# Reading a nanobody interface on a plant HSF-type domain

The target is an HSF-type DNA-binding domain-containing protein from Brassicaceae, possibly just one domain of it: MKLENFPIGLHFFYRGIYRAVDDPSTDSIISWGKNNKSFIIWNAGEFLANILTNCRAMVCDDFKEFYSKLKEYGFVKISGEHRMEFGHKYFVRGRPDLLRKMQAKSHARSRRICFAAKQARERKLANGLDLLRIG

The starting binder is a 116-residue nanobody: QVQLQESGGGLVQAGGSLRLSCAASGNTSSINWMGWYRQAPGKEREFVAGIQGDHINYADSVKGRFTISRDNAKNTVYLQMNSLKPEDTAVYYCAAFVLADYKFYWGQGTQVTVSS

Co-folded model of the target and the binder:
Amino acid sequence: MKLENFPIGLHFFYRGIYRAVDDPSTDSIISWGKNNKSFIIWNAGEFLANILTNCRAMVCDDFKEFYSKLKEYGFVKISGEHRMEFGHKYFVRGRPDLLRKMQAKSHARSRRICFAAKQARERKLANGLDLLRIG
Amino acid sequence: QVQLQESGGGLVQAGGSLRLSCAASGNTSSINWMGWYRQAPGKEREFVAGIQGDHINYADSVKGRFTISRDNAKNTVYLQMNSLKPEDTAVYYCAAFVLADYKFYWGQGTQVTVSS
């Protein structure tokens, strides 16, 4: 990346992905897609072992967490079934300033997911308590 | 739900060649990436070569000597190992990553021994 300045307050997840994708030294593991608006994970094992260390994600189940976060944050899988390519309208090579727009959108989506999960847990707990009281 | 079976390992003199094969079975249409790792005694497993679609990458230590290739019809990947050195001695493992399962599948490994 020509400029190392990220928007202030940017979540480390977005900054970390952008830095890894934009770093030519990691291109054999993870790099920009052809249109400069997506990234491709070429080597999932080396990505987990060598790129996700800042996320403390070092086991196979951690890729599930990583992919969950990508979807939560609005990334979409691009291209054919075998290609591990992911894109977002604001994830653009040379435009780290756009990451703030992606972060704001993902916070709203994350809140909806957390709210839904919280409500489902509360309904399950209430149903269990009701069953115990009734029975 | 992917099974991997390696073959082609053995004993070879330095400067020699071996070709490893890894046949995939089971839900092979869901495989996103296949590759080779190796582990020498007392050392950590290390990446050797990988393939995703037409994209191929190698560890620096094997570039120019090893070639990974794929036969789509047979669901098989190969590792052609030329100009073998004693430091290439290791158990070689085939690996497949399935995004839908969020995990790696591993073969049982095949021993490669390069005598000086």

Numbering runs sequentially along each chain, with no antibody scheme. All the structures and binding effects here come from computation, not experiment.

The site has a largely nonpolar patch, formed by target A44, F63, Y67, M84 and F86, which receives F97 and L99 from the binder's CDR3. Binder Y102 and F104 lie alongside. CDR1 and CDR2 hydrogen-bond mostly to target backbone, at S28, I41, W42, H82 and M84, while binder framework residues Y37 and F47 meet target E46.

Each variant is compared with the reference, the best design up to that point, beginning with the starting nanobody.

## 1. F97S

Binder F97, in CDR3, rests against target A44, F63 and M84. Grafting F97S onto the reference is predicted to loosen its grip on the target greatly. No reliable pose emerges, so there are no new contacts to read. Probably a small polar serine leaves bare the nonpolar surface that the ring covered.

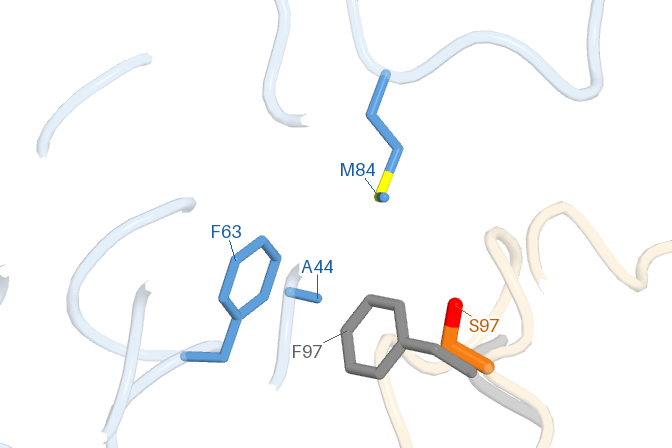
F97S, overlaid on the reference pose, with the old side chain in gray, the new one in orange and target A44, F63 and M84 in blue. Throughout, dashed lines are the polar contacts of just the one model drawn; only those that persist from model to model count as bonds in the text.

## 2. H55L

In CDR2, binder H55 leans on target W42. If H55L is applied, predicted binding falls sharply, and the nanobody's placement becomes uncertain. A flat imidazole may suit the tryptophan in a way that branched, aliphatic leucine does not.

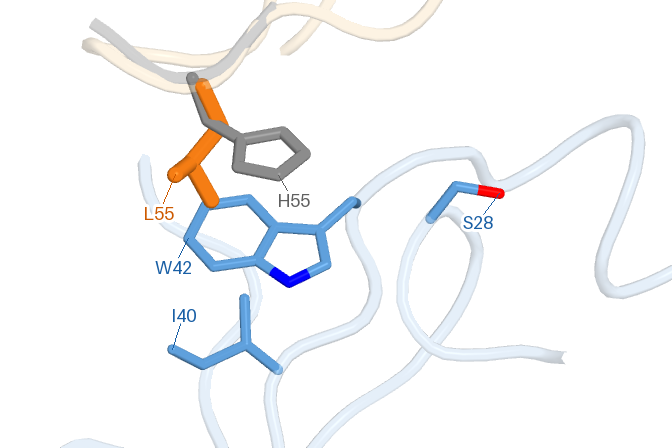
H55L, overlaid on the reference pose, with target S28, I40 and W42.

## 3. H55M

This mutation swaps the same histidine, beside target W42, for flexible methionine. Following H55M, the modelled complex shows severely impaired binding and has no trustworthy arrangement. Since two differently shaped hydrophobic chains both fail, the position likely depends on histidine's ring, its polarity, or both.

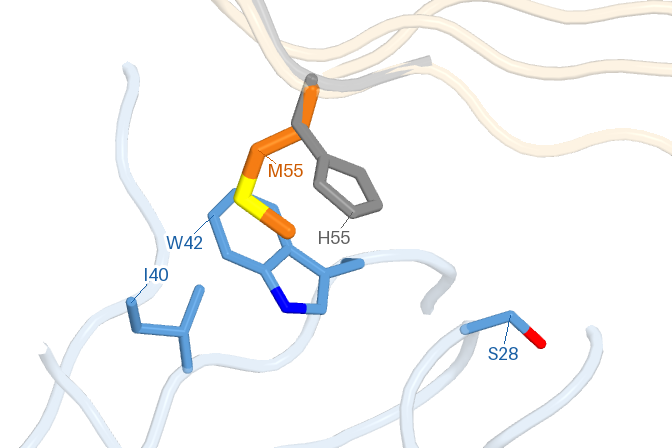
H55M, overlaid on the reference pose, near target S28, I40 and W42.

## 4. S29R

Binder S29, in CDR1, only grazes target H82. Putting S29R into the reference leaves its predicted grip about the same. Arginine also just brushes H82, so its length and charge apparently find no partner. Serine stays.

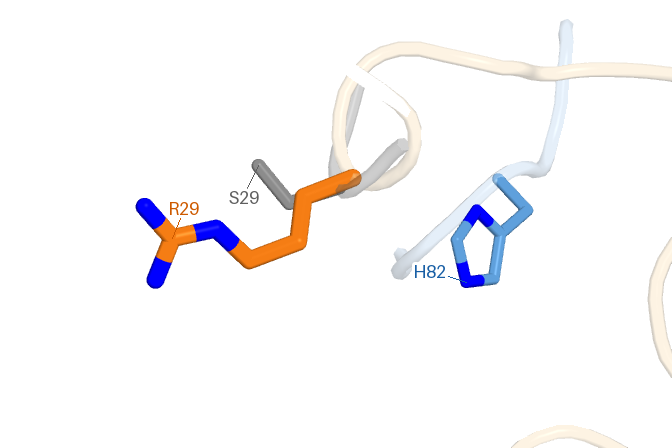
S29R with target H82.

## 5. F97Y

Tyrosine adds one hydroxyl to the binder ring that sits against target A44, F63 and M84. With F97Y applied, computed binding drops steeply, and no dependable pose remains. Aromaticity alone seems insufficient: the hydroxyl may lack room, or may be buried without a hydrogen-bond partner.

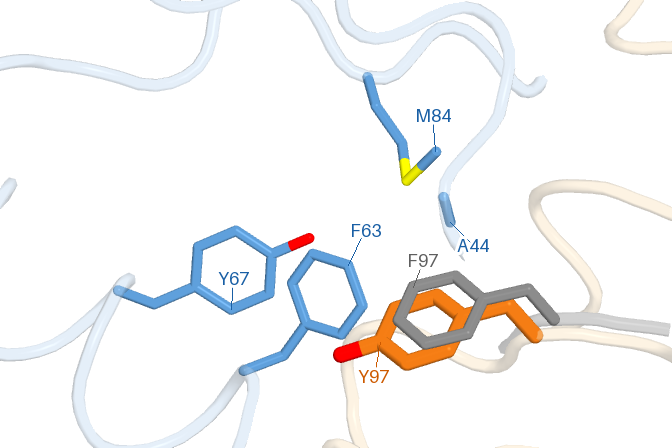
F97Y among target A44, F63, Y67 and M84.

## 6. Y102D

Binder Y102, in CDR3, lies against K64 and Y67 on a target helix. Following Y102D, the complex is predicted to bind far more weakly, and its geometry is uncertain. An acid near a lysine looks attractive, but aspartate may be too short to cover this surface, and its charge is costly to shield from water.

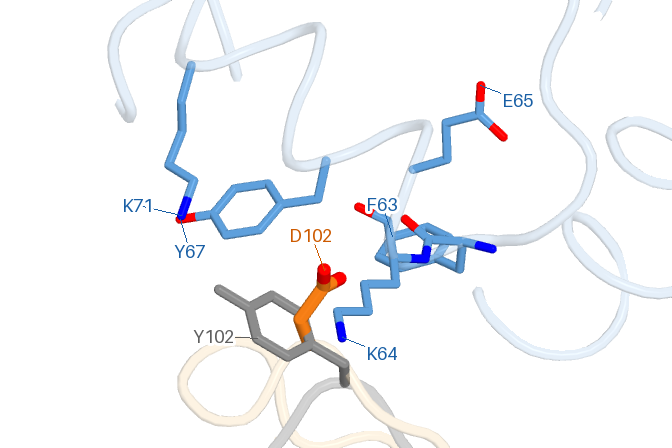
Y102D with target F63, K64, E65, Y67 and K71.

## 7. Y102K

Here a long, positive side chain replaces the tyrosine on target K64 and Y67. Grafting on Y102K leaves the modelled grip essentially unchanged, so the reference stands. Lysine keeps both contacts, presumably through its methylene groups. The ring therefore looks dispensable, provided its replacement has enough reach.

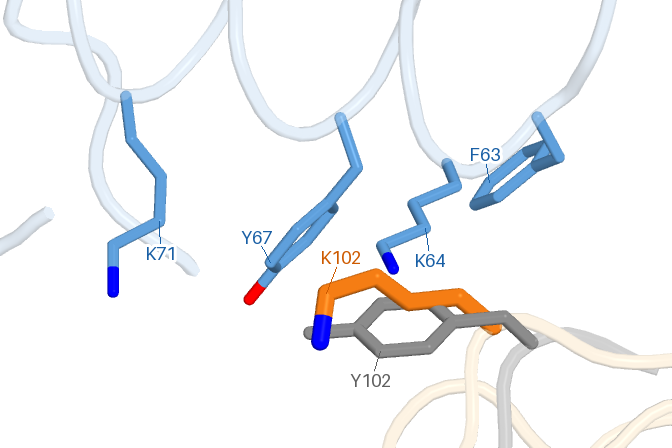
Y102K with target F63, K64, Y67 and K71.

## 8. K103E

Binder K103, in CDR3, has no consistent contact with the target. If its charge is reversed by K103E, predicted binding goes up, and this variant becomes the reference.

E103 has no consistent partner either, so contacts do not explain the gain. Longer-range electrostatics might, since the site carries positive charge at target K64, K77 and R83.

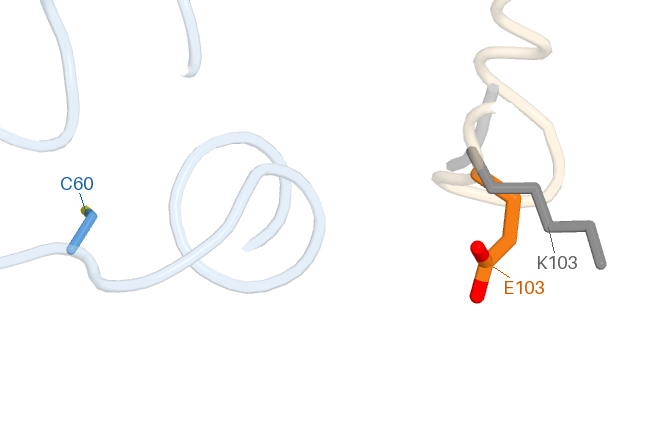
K103E with target C60.

## 9. Y102Q

Binder Y102, still against target K64 and Y67, now becomes a neutral amide. Following Y102Q, the complex shows improved computed binding, and the mutation is carried forward with K103E.

Glutamine retains both contacts, and two more appear next door: the backbone of binder D101 hydrogen-bonds to target K64, and binder E103 forms a salt bridge with that same lysine. A slimmer side chain plausibly lets the loop settle around K64. Glutamine is tested only with E103 present, so its benefit may depend on that acid.

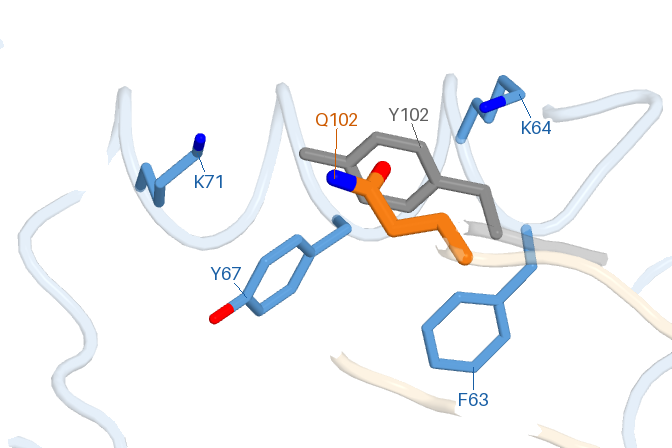
Y102Q with target F63, K64, Y67 and K71.

## 10. L99I

Binder L99, in CDR3, nestles among target F63, Y67, K77 and F86. Introducing its isomer, with L99I, is predicted to loosen the grip greatly.

Isoleucine keeps F63, K77 and F86 but loses Y67, and over in CDR1, binder N32 loses its hydrogen bond to the backbone of target H82. Moving the branch closer to the main chain probably alters how the whole nanobody seats, despite the similar size and hydrophobicity.

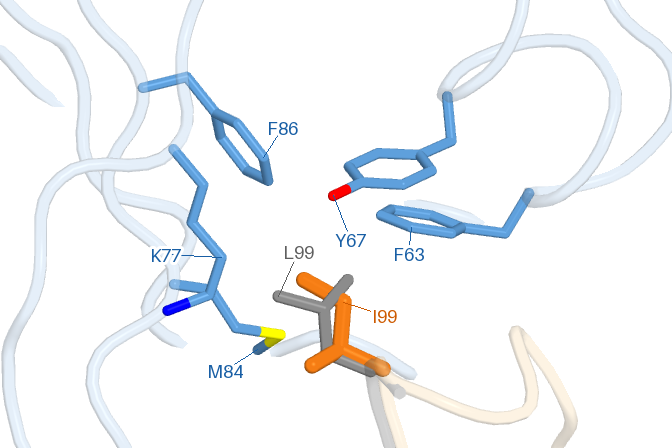
L99I among target F63, Y67, K77, M84 and F86.

## 11. S29L

This variant puts a hydrophobic residue in place of binder S29, which skims target H82. If S29L is applied, predicted binding stays roughly flat, and the mutation is not kept. Leucine makes the same glancing contact. Together with arginine, it suggests a position too peripheral for side-chain chemistry to matter much.

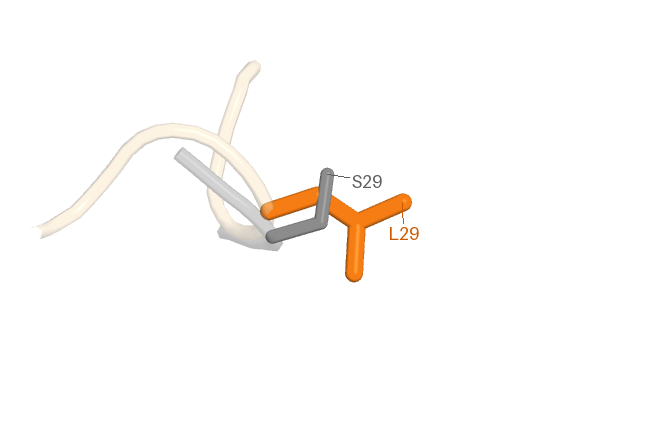
S29L, with no target residue near enough to be drawn.

## 12. Q52P

In the reference, binder Q52 in CDR2 hydrogen-bonds to the backbone of target I41 and M84. Following Q52P, modelled binding is badly impaired, and the binder cannot be placed with confidence. Proline has no side-chain amide to bridge those two target segments, and its ring may also distort CDR2. This variant cannot separate the two effects.

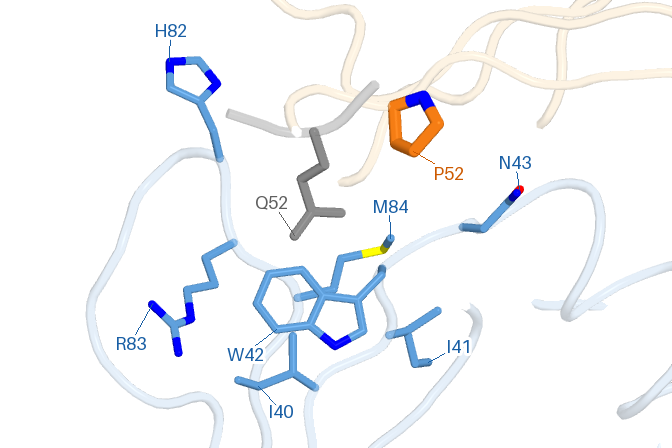
Q52P with target I40, I41, W42, N43, H82, R83 and M84.

## 13. F104L

Binder F104, in CDR3, covers the helical target residues A44, G45 and L48 in the reference. Grafting on F104L tightens the predicted grip, and it joins K103E and Y102Q in the new reference.

Leucine itself touches only L48, but binder F97 now also reaches target L48, and binder Q102 reaches target F63. The likely explanation is that removing bulk lets the rest of CDR3 fit more closely.

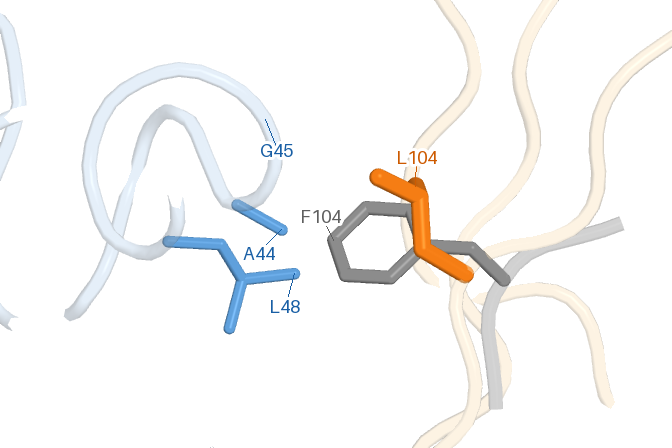
F104L with target A44, G45 and L48.

## 14. Q102V

Binder Q102 now lies across target F63, K64 and Y67. With Q102V applied, computed binding goes down, so glutamine stays. Valine touches the same residues, leaving no lost contact to blame. Reach may be what matters: tyrosine, lysine and glutamine all extend further than valine or aspartate.

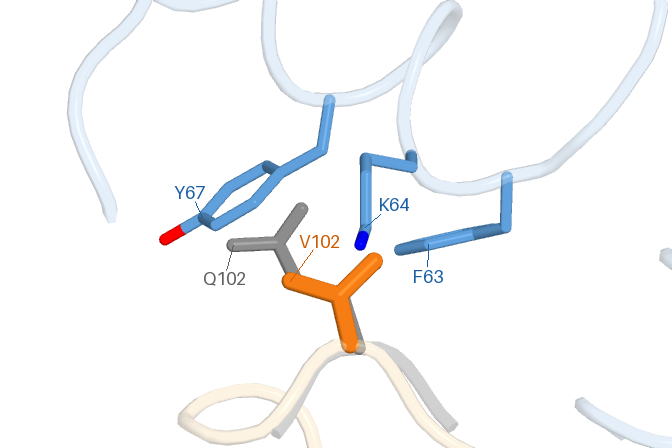
Q102V with target F63, K64 and Y67.

## 15. N57T

Binder N57, in CDR2, hydrogen-bonds to the backbone of target S28. Following N57T, the complex shows about the same predicted binding, and the reference keeps asparagine. Threonine gives up the bond and makes only faint contact with target S28 and N43. Perhaps that bond is worth little because water can readily replace it.

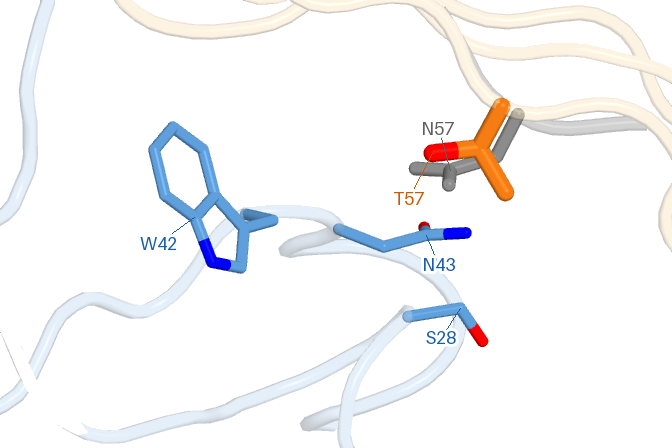
N57T with target S28, W42 and N43.

## 16. F97M

Binder F97 now contacts target A44, L48, F63 and M84. Grafting F97M onto the reference loosens its predicted grip, so phenylalanine is retained.

Methionine holds A44, F63 and M84 but loses L48. Binder Q102 also slips off target F63, although binder N32 gains packing against target H82. A nonpolar chain seems a partial substitute here, costing less than serine or tyrosine do in the starting design, but apparently filling the space less well than a plain ring.

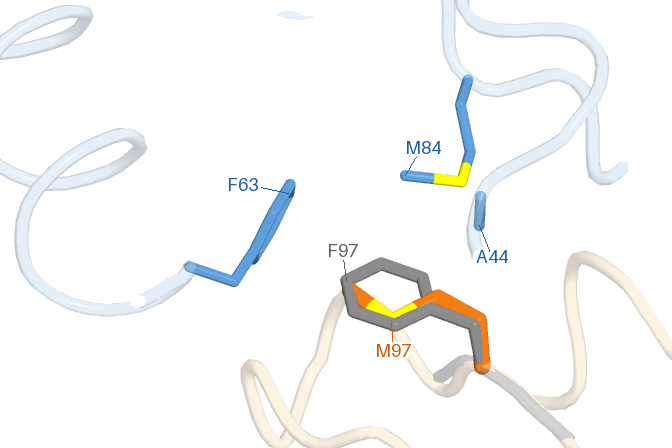
F97M, with the previous binder overlaid on the variant's pose, beside target A44, F63 and M84.

## What this target wants

The best design combines Y102Q, K103E and F104L. It is predicted to bind far better than the starting nanobody, with a confidently modelled interface.

Its sequence is: QVQLQESGGGLVQAGGSLRLSCAASGNTSSINWMGWYRQAPGKEREFVAGIQGDHINYADSVKGRFTISRDNAKNTVYLQMNSLKPEDTAVYYCAAFVLADQELYWGQGTQVTVSS

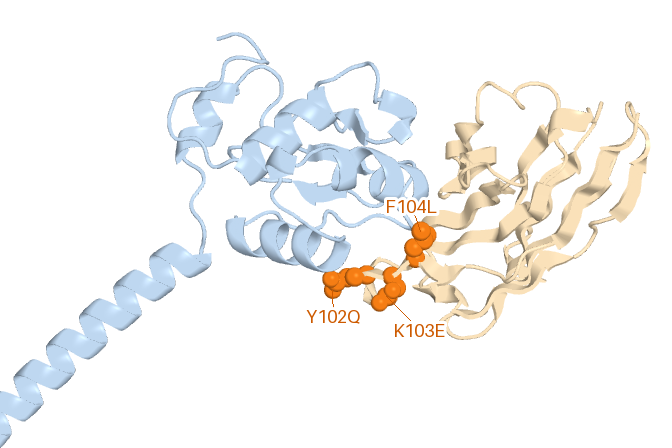
The whole final complex, with the target in pale blue, the binder in pale orange and the Y102Q, K103E and F104L side chains as orange spheres.

The predictions favor a precisely shaped nonpolar core in CDR3: phenylalanine at binder 97 against target A44, L48, F63 and M84, and leucine at 99 against target F63, Y67, K77 and F86. In CDR2 they favor histidine at 55 on target W42, and glutamine at 52 bonding to target backbone. Binder I31, N32, W33, Y37 and F47 also make contacts, but their importance is untested.

The predicted gains lie beside that core: a long, neutral side chain at binder 102, an acid at 103 that can pair with target K64, and a smaller hydrophobic residue at 104. The mutations at 102 and 104 add contacts through other residues, so it pays to inspect the whole loop. Positions 29 and 57 tolerate the mutations tried.

The predictions disfavor a small or hydroxyl-bearing residue at binder 97, and to a lesser degree methionine. They also argue against isoleucine at 99, aliphatic replacements at 55, proline at 52 and short side chains at 102.